# Fitting a nanobody to the helices of a phage terminase subunit

A helical surface that mixes oily and charged side chains poses a chemical problem. A binder must cover the nonpolar groups without stranding the polar ones away from water. Here that surface belongs to a P27 family phage terminase small subunit from the Terrabacteria group, possibly a single domain of it, and the binder is a nanobody. Every structure and effect on binding below is computed by a predictive model, not measured.

Target sequence: MSKLNCVYEEYIRLSSLFALDSLDSGKRTLVEELLQQAAFMKMELEILKEQIHKYGAVQVSTSGKQRQSEPAKYYTKLMSSFSSTLKTISAIMGKNSGEEDDELDKFLKGL

Starting nanobody: QVQLVESGGGLVQPGRSLRLSCAASGYTIKSSVAAWYRQAPGKQRELVASIFYSGSTMYADSVKGRFTISRDNGKNTVYLQMNSLKPEDTAVYYCNVRPPEYWGQGTQVTVSS

Predicted complex (target, then binder):
Amino acid sequence: MSKLNCVYEEYIRLSSLFALDSLDSGKRTLVEELLQQAAFMKMELEILKEQIHKYGAVQVSTSGKQRQSEPAKYYTKLMSSFSSTLKTISAIMGKNSGEEDDELDKFLKGL
Amino acid sequence: QVQLVESGGGLVQPGRSLRLSCAASGYTIKSSVAAWYRQAPGKQRELVASIFYSGSTMYADSVKGRFTISRDNGKNTVYLQMNSLKPEDTAVYYCNVRPPEYWGQGTQVTVSS
Repeated sequence: MSKLNCVYEEYIRLSSLFALDSLDSGKRTLVEELLQQAAFMKMELEILKEQIHKYGAVQVSTSGKQRQSEPAKYYTKLMSSFSSTLKTISAIMGKNSGEEDDELDKFLKGL
Repeated sequence: QVQLVESGGGLVQPGRSLRLSCAASGYTIKSSVAAWYRQAPGKQRELVASIFYSGSTMYADSVKGRFTISRDNGKNTVYLQMNSLKPEDTAVYYCNVRPPEYWGQGTQVTVSS
């Protein structure tokens, strides 16, 4: 599987959470760009989850001190940016339908 | 009834160009995300290029700089301009549109000396 194919399929999946055809052309263009970015972030998050699963989220020194691993640090930052991006999309859509907010909340809870 | 009809494939020498067309009926290209996929014998189908509602595009690294996806909303048609063709580009090329998802029947592209 190419990286492009994964990002493209994720864009399609995320876009199904919103009624894009109800937006004016300018808002639809903006939302489309945000969804493309969100799809890229989601793919990166999946890669990081695999690394965290394999190597652990916490490193323990010989002195017993604990710290987040580098993948876990980046995962936390990226997850926040991903969630914020989706909430921004939902806010742009929010004047059109409250049902889309419910679907987004369900999706975010399932992460 | 939705129908996507690909055309423009054929046998060409390396370094030459082809332009594929995907004409839609019963489906409006303007309101879609359109894409070209390809499948070589014994390999998985892979995304080659996509064009979004906004006109923004994505390309596989292997074709970037050589292939150009475009559409003509007036003709309800999506194109793939393929320049500097290589033997590795030999495959059946499929048109895809979403939403909802529809596929064309495919057109063969063969690049061989």

Numbering runs sequentially along each chain, not by an antibody scheme. The target presents nonpolar surface at L4, Y8, Y11 and I12, alongside polar E9, R28, E32 and Q36. The nanobody meets it with its CDR loops and some framework residues. Each trial alters the template, meaning the best design so far, and is compared with it.

## Trial 1: M58->T

The binder's M58, in CDR2, rests against target L4 and Q36. Predicted affinity falls after M58->T. The model cannot place the variant reliably, but threonine probably offers too little nonpolar surface to replace methionine.

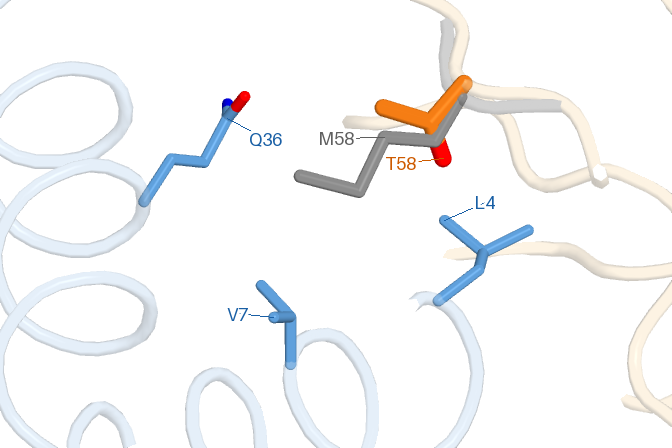
M58->T laid onto the earlier pose near L4, V7 and Q36, with the old side chain gray, the new one orange and target residues blue. In every panel, a dashed line is a polar contact in that particular model; only those that persist from model to model count as bonds in the text.

## Trial 2: S54->A

In CDR2, S54 hydrogen-bonds to target E32 through both backbone and side chain. The S54->A variant is predicted to underperform the template. No dependable pose emerges. Alanine lacks the hydroxyl, so the likely cost is a lost donor to the carboxylate.

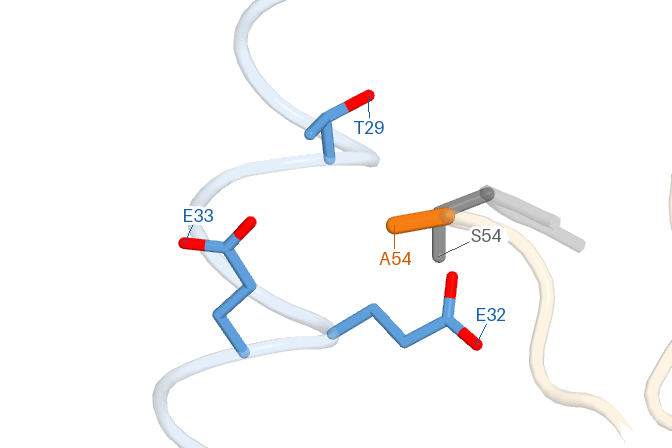
S54->A beside target T29, E32 and E33.

## Trial 3: R98->T

R98, in CDR3, forms a salt bridge with target E9 and lies against I12. In the model, R98->T seems inconsequential for binding. Threonine gives up the bridge and only grazes I12. Salt bridges can contribute little overall, since both charges must shed water to form them.

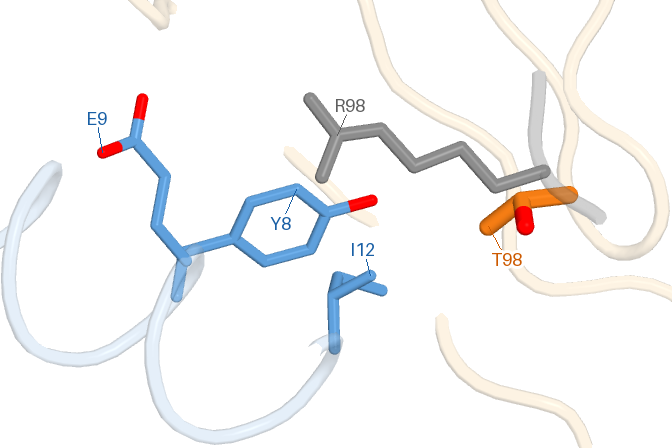
R98->T with target Y8, E9 and I12.

## Trial 4: Y53->L

Y53, in CDR2, leans on target R28 while its backbone hydrogen-bonds to E32. Computed affinity is reduced after Y53->L, and the binding geometry becomes uncertain. A flat ring can lie along an arginine in a way that branched leucine may not reproduce.

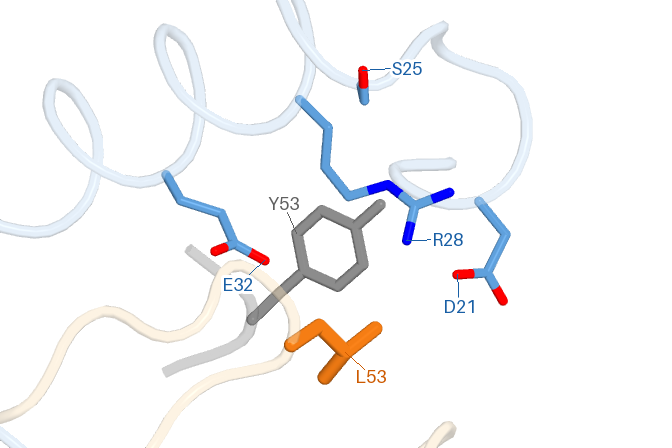
Y53->L near target D21, S25, R28 and E32.

## Trial 5: Y53->Q

The same tyrosine against target R28 now becomes a polar amide. This variant's predicted binding also falls short of the template's, with no trustworthy pose. Since neither a nonpolar nor a polar replacement serves, the ring itself may be what matters.

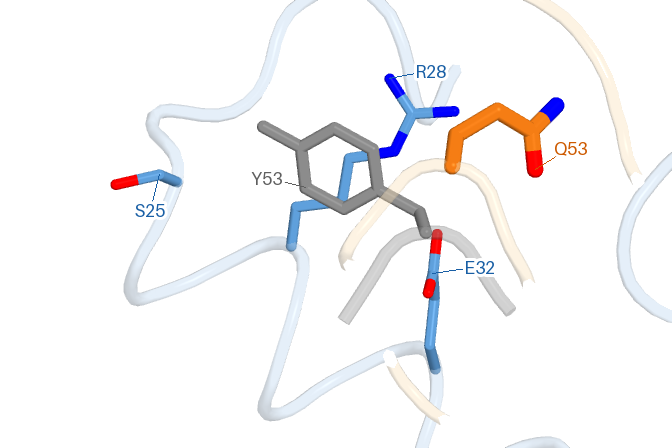
Y53->Q near target S25, R28 and E32.

## Trial 6: V33->T and R98->G

V33, in CDR1, contacts target Y8 and Y11, while R98 pairs with E9 and touches I12. Together, the substitutions appear strongly favorable to predicted binding, and this design becomes the template.

T33 keeps both tyrosine contacts and adds I12, which G98 only brushes. Elsewhere, the binder's P99 settles onto target S15 and S16, and L47 gains a hydrogen bond to N5 involving the backbone. Glycine may let CDR3 sit closer to the helix, while threonine adds polarity at valine's size. Neither substitution is tested alone, so the credit belongs to the pair.

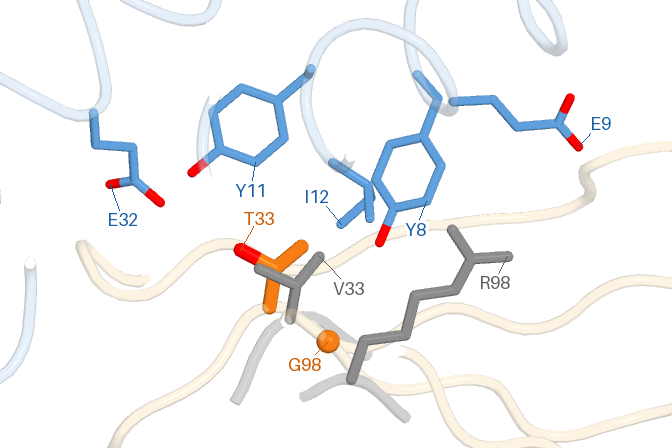
V33->T and R98->G with target Y8, E9, Y11, I12 and E32.

## Trial 7: S31->W

S31, in CDR1, makes a backbone hydrogen bond to target R28. Modelled affinity drops sharply after S31->W. The complex has no well-defined arrangement, perhaps because a backbone contact requires a close approach that the bulky indole prevents.

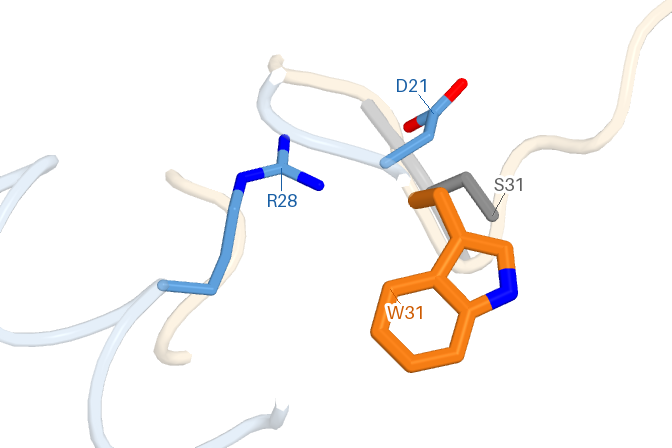
S31->W laid onto the earlier pose near target D21 and R28.

## Trial 8: F52->Y

F52, in CDR2, nestles among target Y8, Y11, E32 and Q36. The F52->Y variant's predicted binding parallels the template's, so phenylalanine stays. Tyrosine touches the same residues, suggesting that the ring does the work and the hydroxyl is merely tolerated.

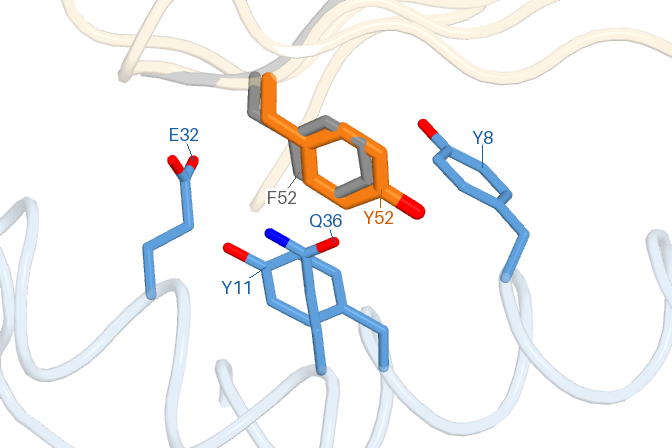
F52->Y among target Y8, Y11, E32 and Q36.

## Trial 9: T33->W and A35->I

In CDR1, T33 contacts target Y8, Y11 and I12, and A35 sits against Y8. The combination seems highly unfavorable to computed binding. The model finds no convincing fit. Both substitutions add bulk around Y8, so crowding is plausible, though this trial cannot divide the blame.

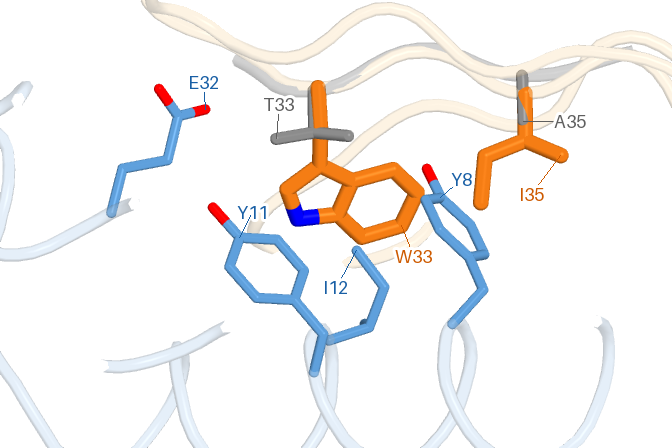
T33->W and A35->I laid onto the earlier pose near target Y8, Y11, I12 and E32.

## Trial 10: A34->L

A34, also in CDR1, has only marginal contact with target Y8. Predicted affinity improves after A34->L, and leucine joins the template. Its contact with Y8 is just as faint, so the interface does not explain the gain. This position usually faces a nanobody's core, where leucine might fill space and steady its neighbors.

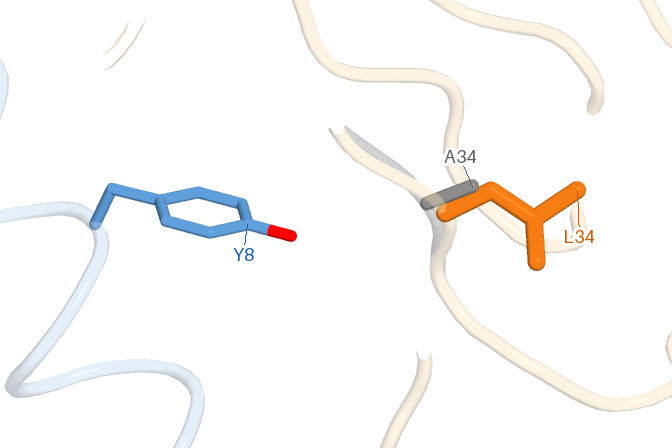
A34->L near target Y8.

## Trial 11: S50->F

The small S50 of CDR2 lies against target Y8. The S50->F variant is predicted to bind far more weakly than the template. Its placement is unresolved, but a phenyl ring probably claims the space that Y8 needs.

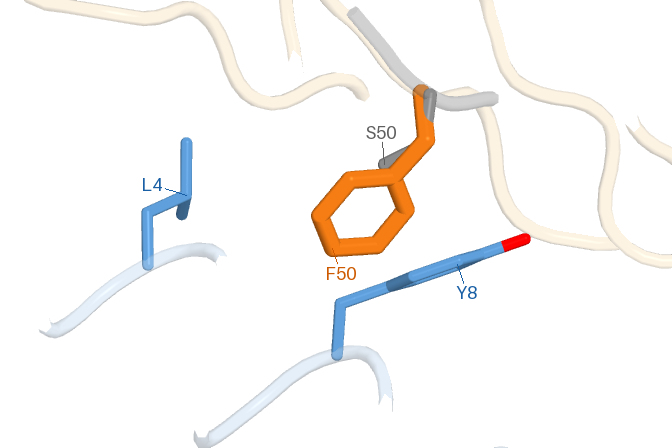
S50->F beside target L4 and Y8.

## Trial 12: S50->N and F52->G

S50 touches target Y8, and F52 spans Y8, Y11, E32 and Q36. This pair appears very damaging to modelled binding, and no reliable complex results. Glycine removes a central ring, while asparagine may crowd Y8. Either or both could be responsible.

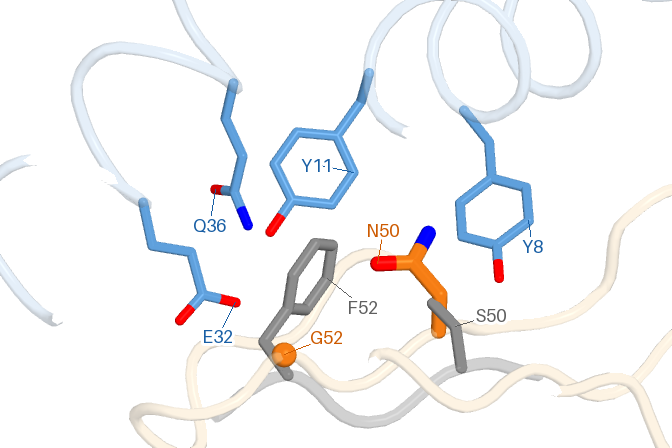
S50->N and F52->G with target Y8, Y11, E32 and Q36.

## Trial 13: E101->F

E101, in CDR3, rests on target I12. Predicted affinity is greatly reduced after E101->F.

Phenylalanine still touches I12, and the binder's T33 gains a hydrogen bond to target Y11. However, T33 and P99 both lose I12, and S54 loses its side-chain bond to E32. The ring seems to shift the wider interface, so a sensible local pairing carries costs elsewhere.

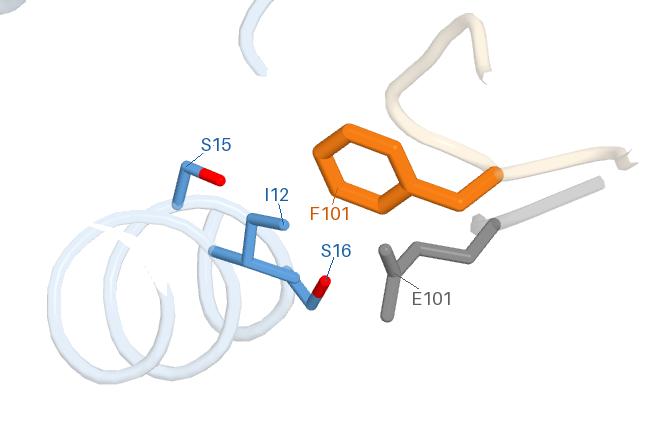
E101->F near target I12, S15 and S16.

## Trial 14: E101->N

The same glutamate on target I12 now becomes a smaller, neutral residue. Computed binding roughly matches the template's, and E101 stays. N101 has no persistent target contact, and the binder's P99 loses I12 while S31 picks up target D21. Apparently the charge at 101 is dispensable, even though a bulky ring fits poorly.

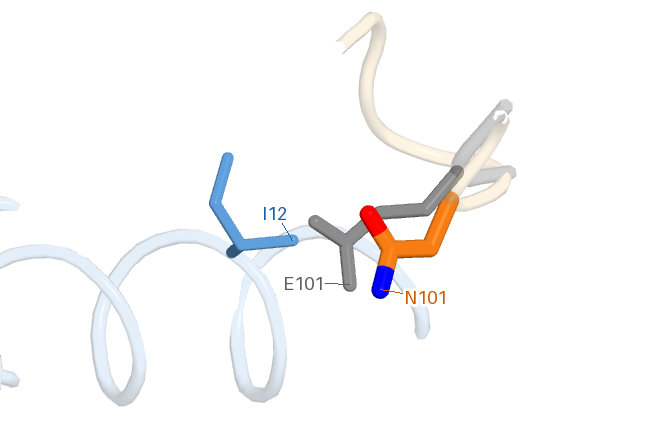
E101->N near target I12.

## Trial 15: T28->N

The binder's T28, in CDR1, has no lasting contact with the target. T28->N seems to make little difference to predicted binding and is not kept. Asparagine also stays clear of the target, as suits a polar exchange outside the interface.

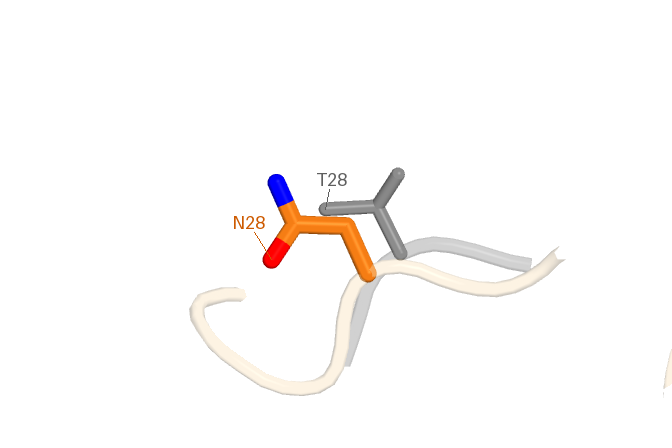
T28->N, with no target residue close enough to draw.

## Trial 16: A35->W

The methyl group of A35 meets target Y8. Modelled affinity falls steeply after A35->W. The model cannot settle on a pose, most likely because an indole overfills the space beside Y8.

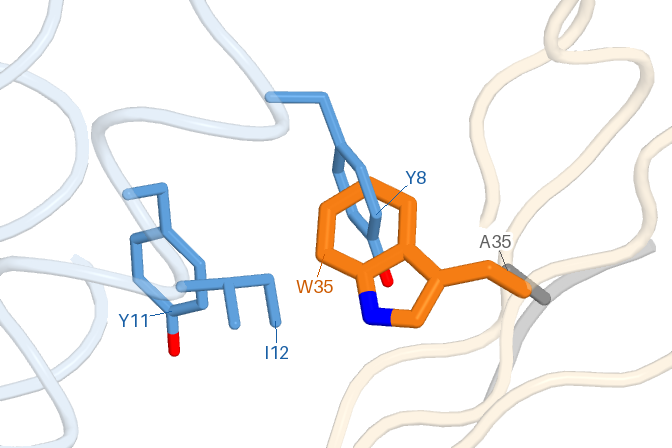
A35->W laid onto the earlier pose near target Y8, Y11 and I12.

## Trial 17: M58->I

In the current template, M58 contacts target L4. The M58->I variant is predicted to outperform the template and replaces it.

I58 lies against Y8 instead, and the binder's S50 gains a hydrogen bond to that tyrosine. Isoleucine branches near the backbone like the threonine of trial 1, but is larger and wholly nonpolar. Although the templates differ, the comparison suggests that this position needs hydrophobic bulk.

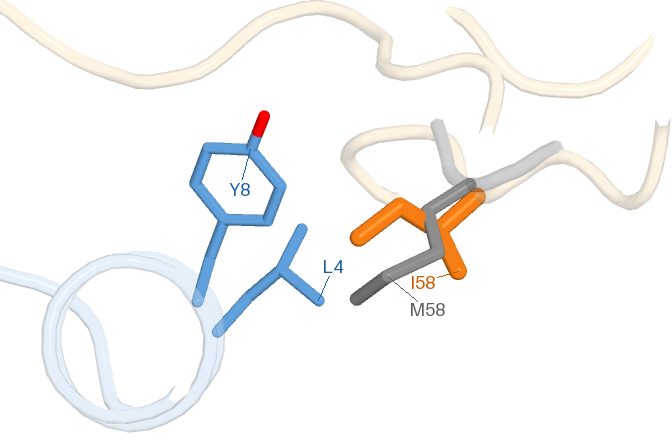
M58->I beside target L4 and Y8.

## Trial 18: T33->W

T33 sits against target Y8, Y11 and I12, and here it changes alone. Tryptophan appears strongly unfavorable to predicted binding, leaving no credible pose. It is probably too large for this spot. That could suffice to explain trial 9, whose A35->I remains untested alone.

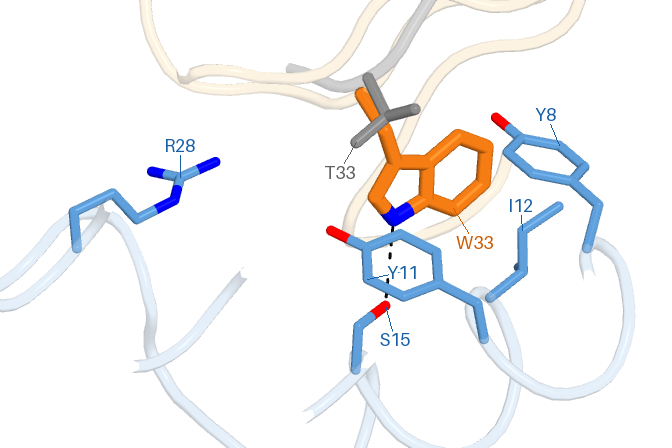
T33->W with target Y8, Y11, I12, S15 and R28.

## Trial 19: L34->I and Y53->H

L34 scarcely reaches target Y8, while Y53 contacts S25 and R28 and makes its backbone bond to E32. Predicted affinity is reduced after these substitutions, so the template stands.

I34 remains marginal to Y8. H53 keeps R28 and the backbone bond, and hydrogen-bonds to S25. Elsewhere, the binder's T33 loses I12, S54 loses its side-chain bond to E32, and Q44 loses a bond to the backbone of target M1. The smaller ring or altered core packing could shift the fit, but the two effects cannot be separated.

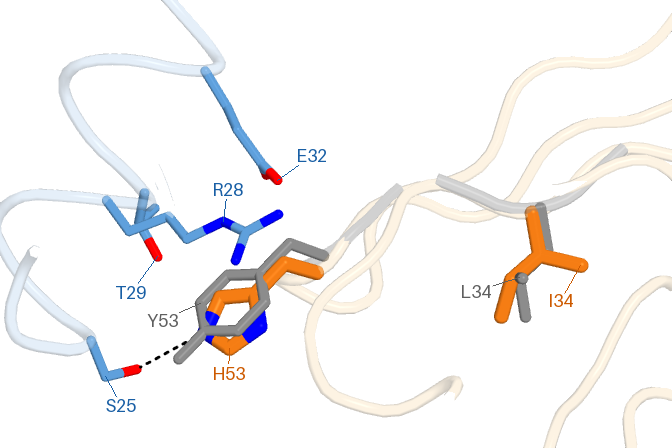
L34->I and Y53->H, with target S25, R28, T29 and E32.

## The resulting design

The best design, from trial 17, carries V33->T, A34->L, M58->I and R98->G. Its predicted binding is far better than the starting nanobody's, though its modelled interface is only moderately certain.

Final sequence: QVQLVESGGGLVQPGRSLRLSCAASGYTIKSSTLAWYRQAPGKQRELVASIFYSGSTIYADSVKGRFTISRDNGKNTVYLQMNSLKPEDTAVYYCNVGPPEYWGQGTQVTVSS

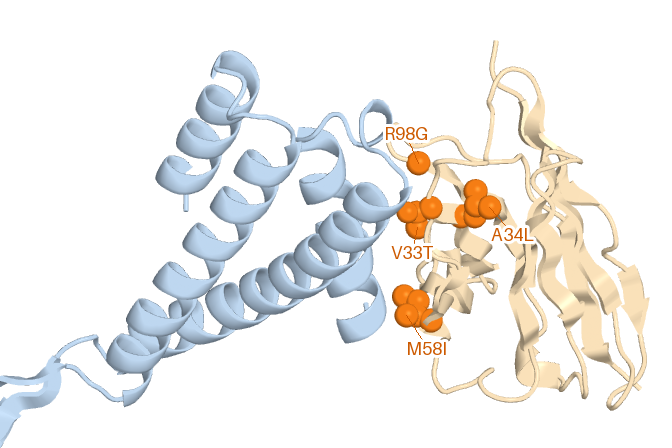
The final complex, with the target pale blue, the binder pale orange and side chains that differ from the start as orange spheres.

## What this target wants from a binder

The predictions favor a close fit around target Y8, which the binder surrounds with T33, A35, Y37, L47, S50, F52 and I58. They prefer small side chains at 33, 35 and 50, an aromatic ring at 52 and a sizeable hydrophobe at 58. Behind this surface, leucine is preferred to alanine at 34.

On the polar side, they favor tyrosine at 53 against target R28, a hydroxyl at 54 for E32, and a small residue at 31. In CDR3, P99 covers target I12, S15 and S16. The salt bridge to E9 appears expendable, with glycine at 98 favored in combination with threonine at 33.

The main thing to avoid is added bulk where the fit is already close. Large aromatics at 31, 33, 35, 50 and 101 all sharply weaken predicted binding.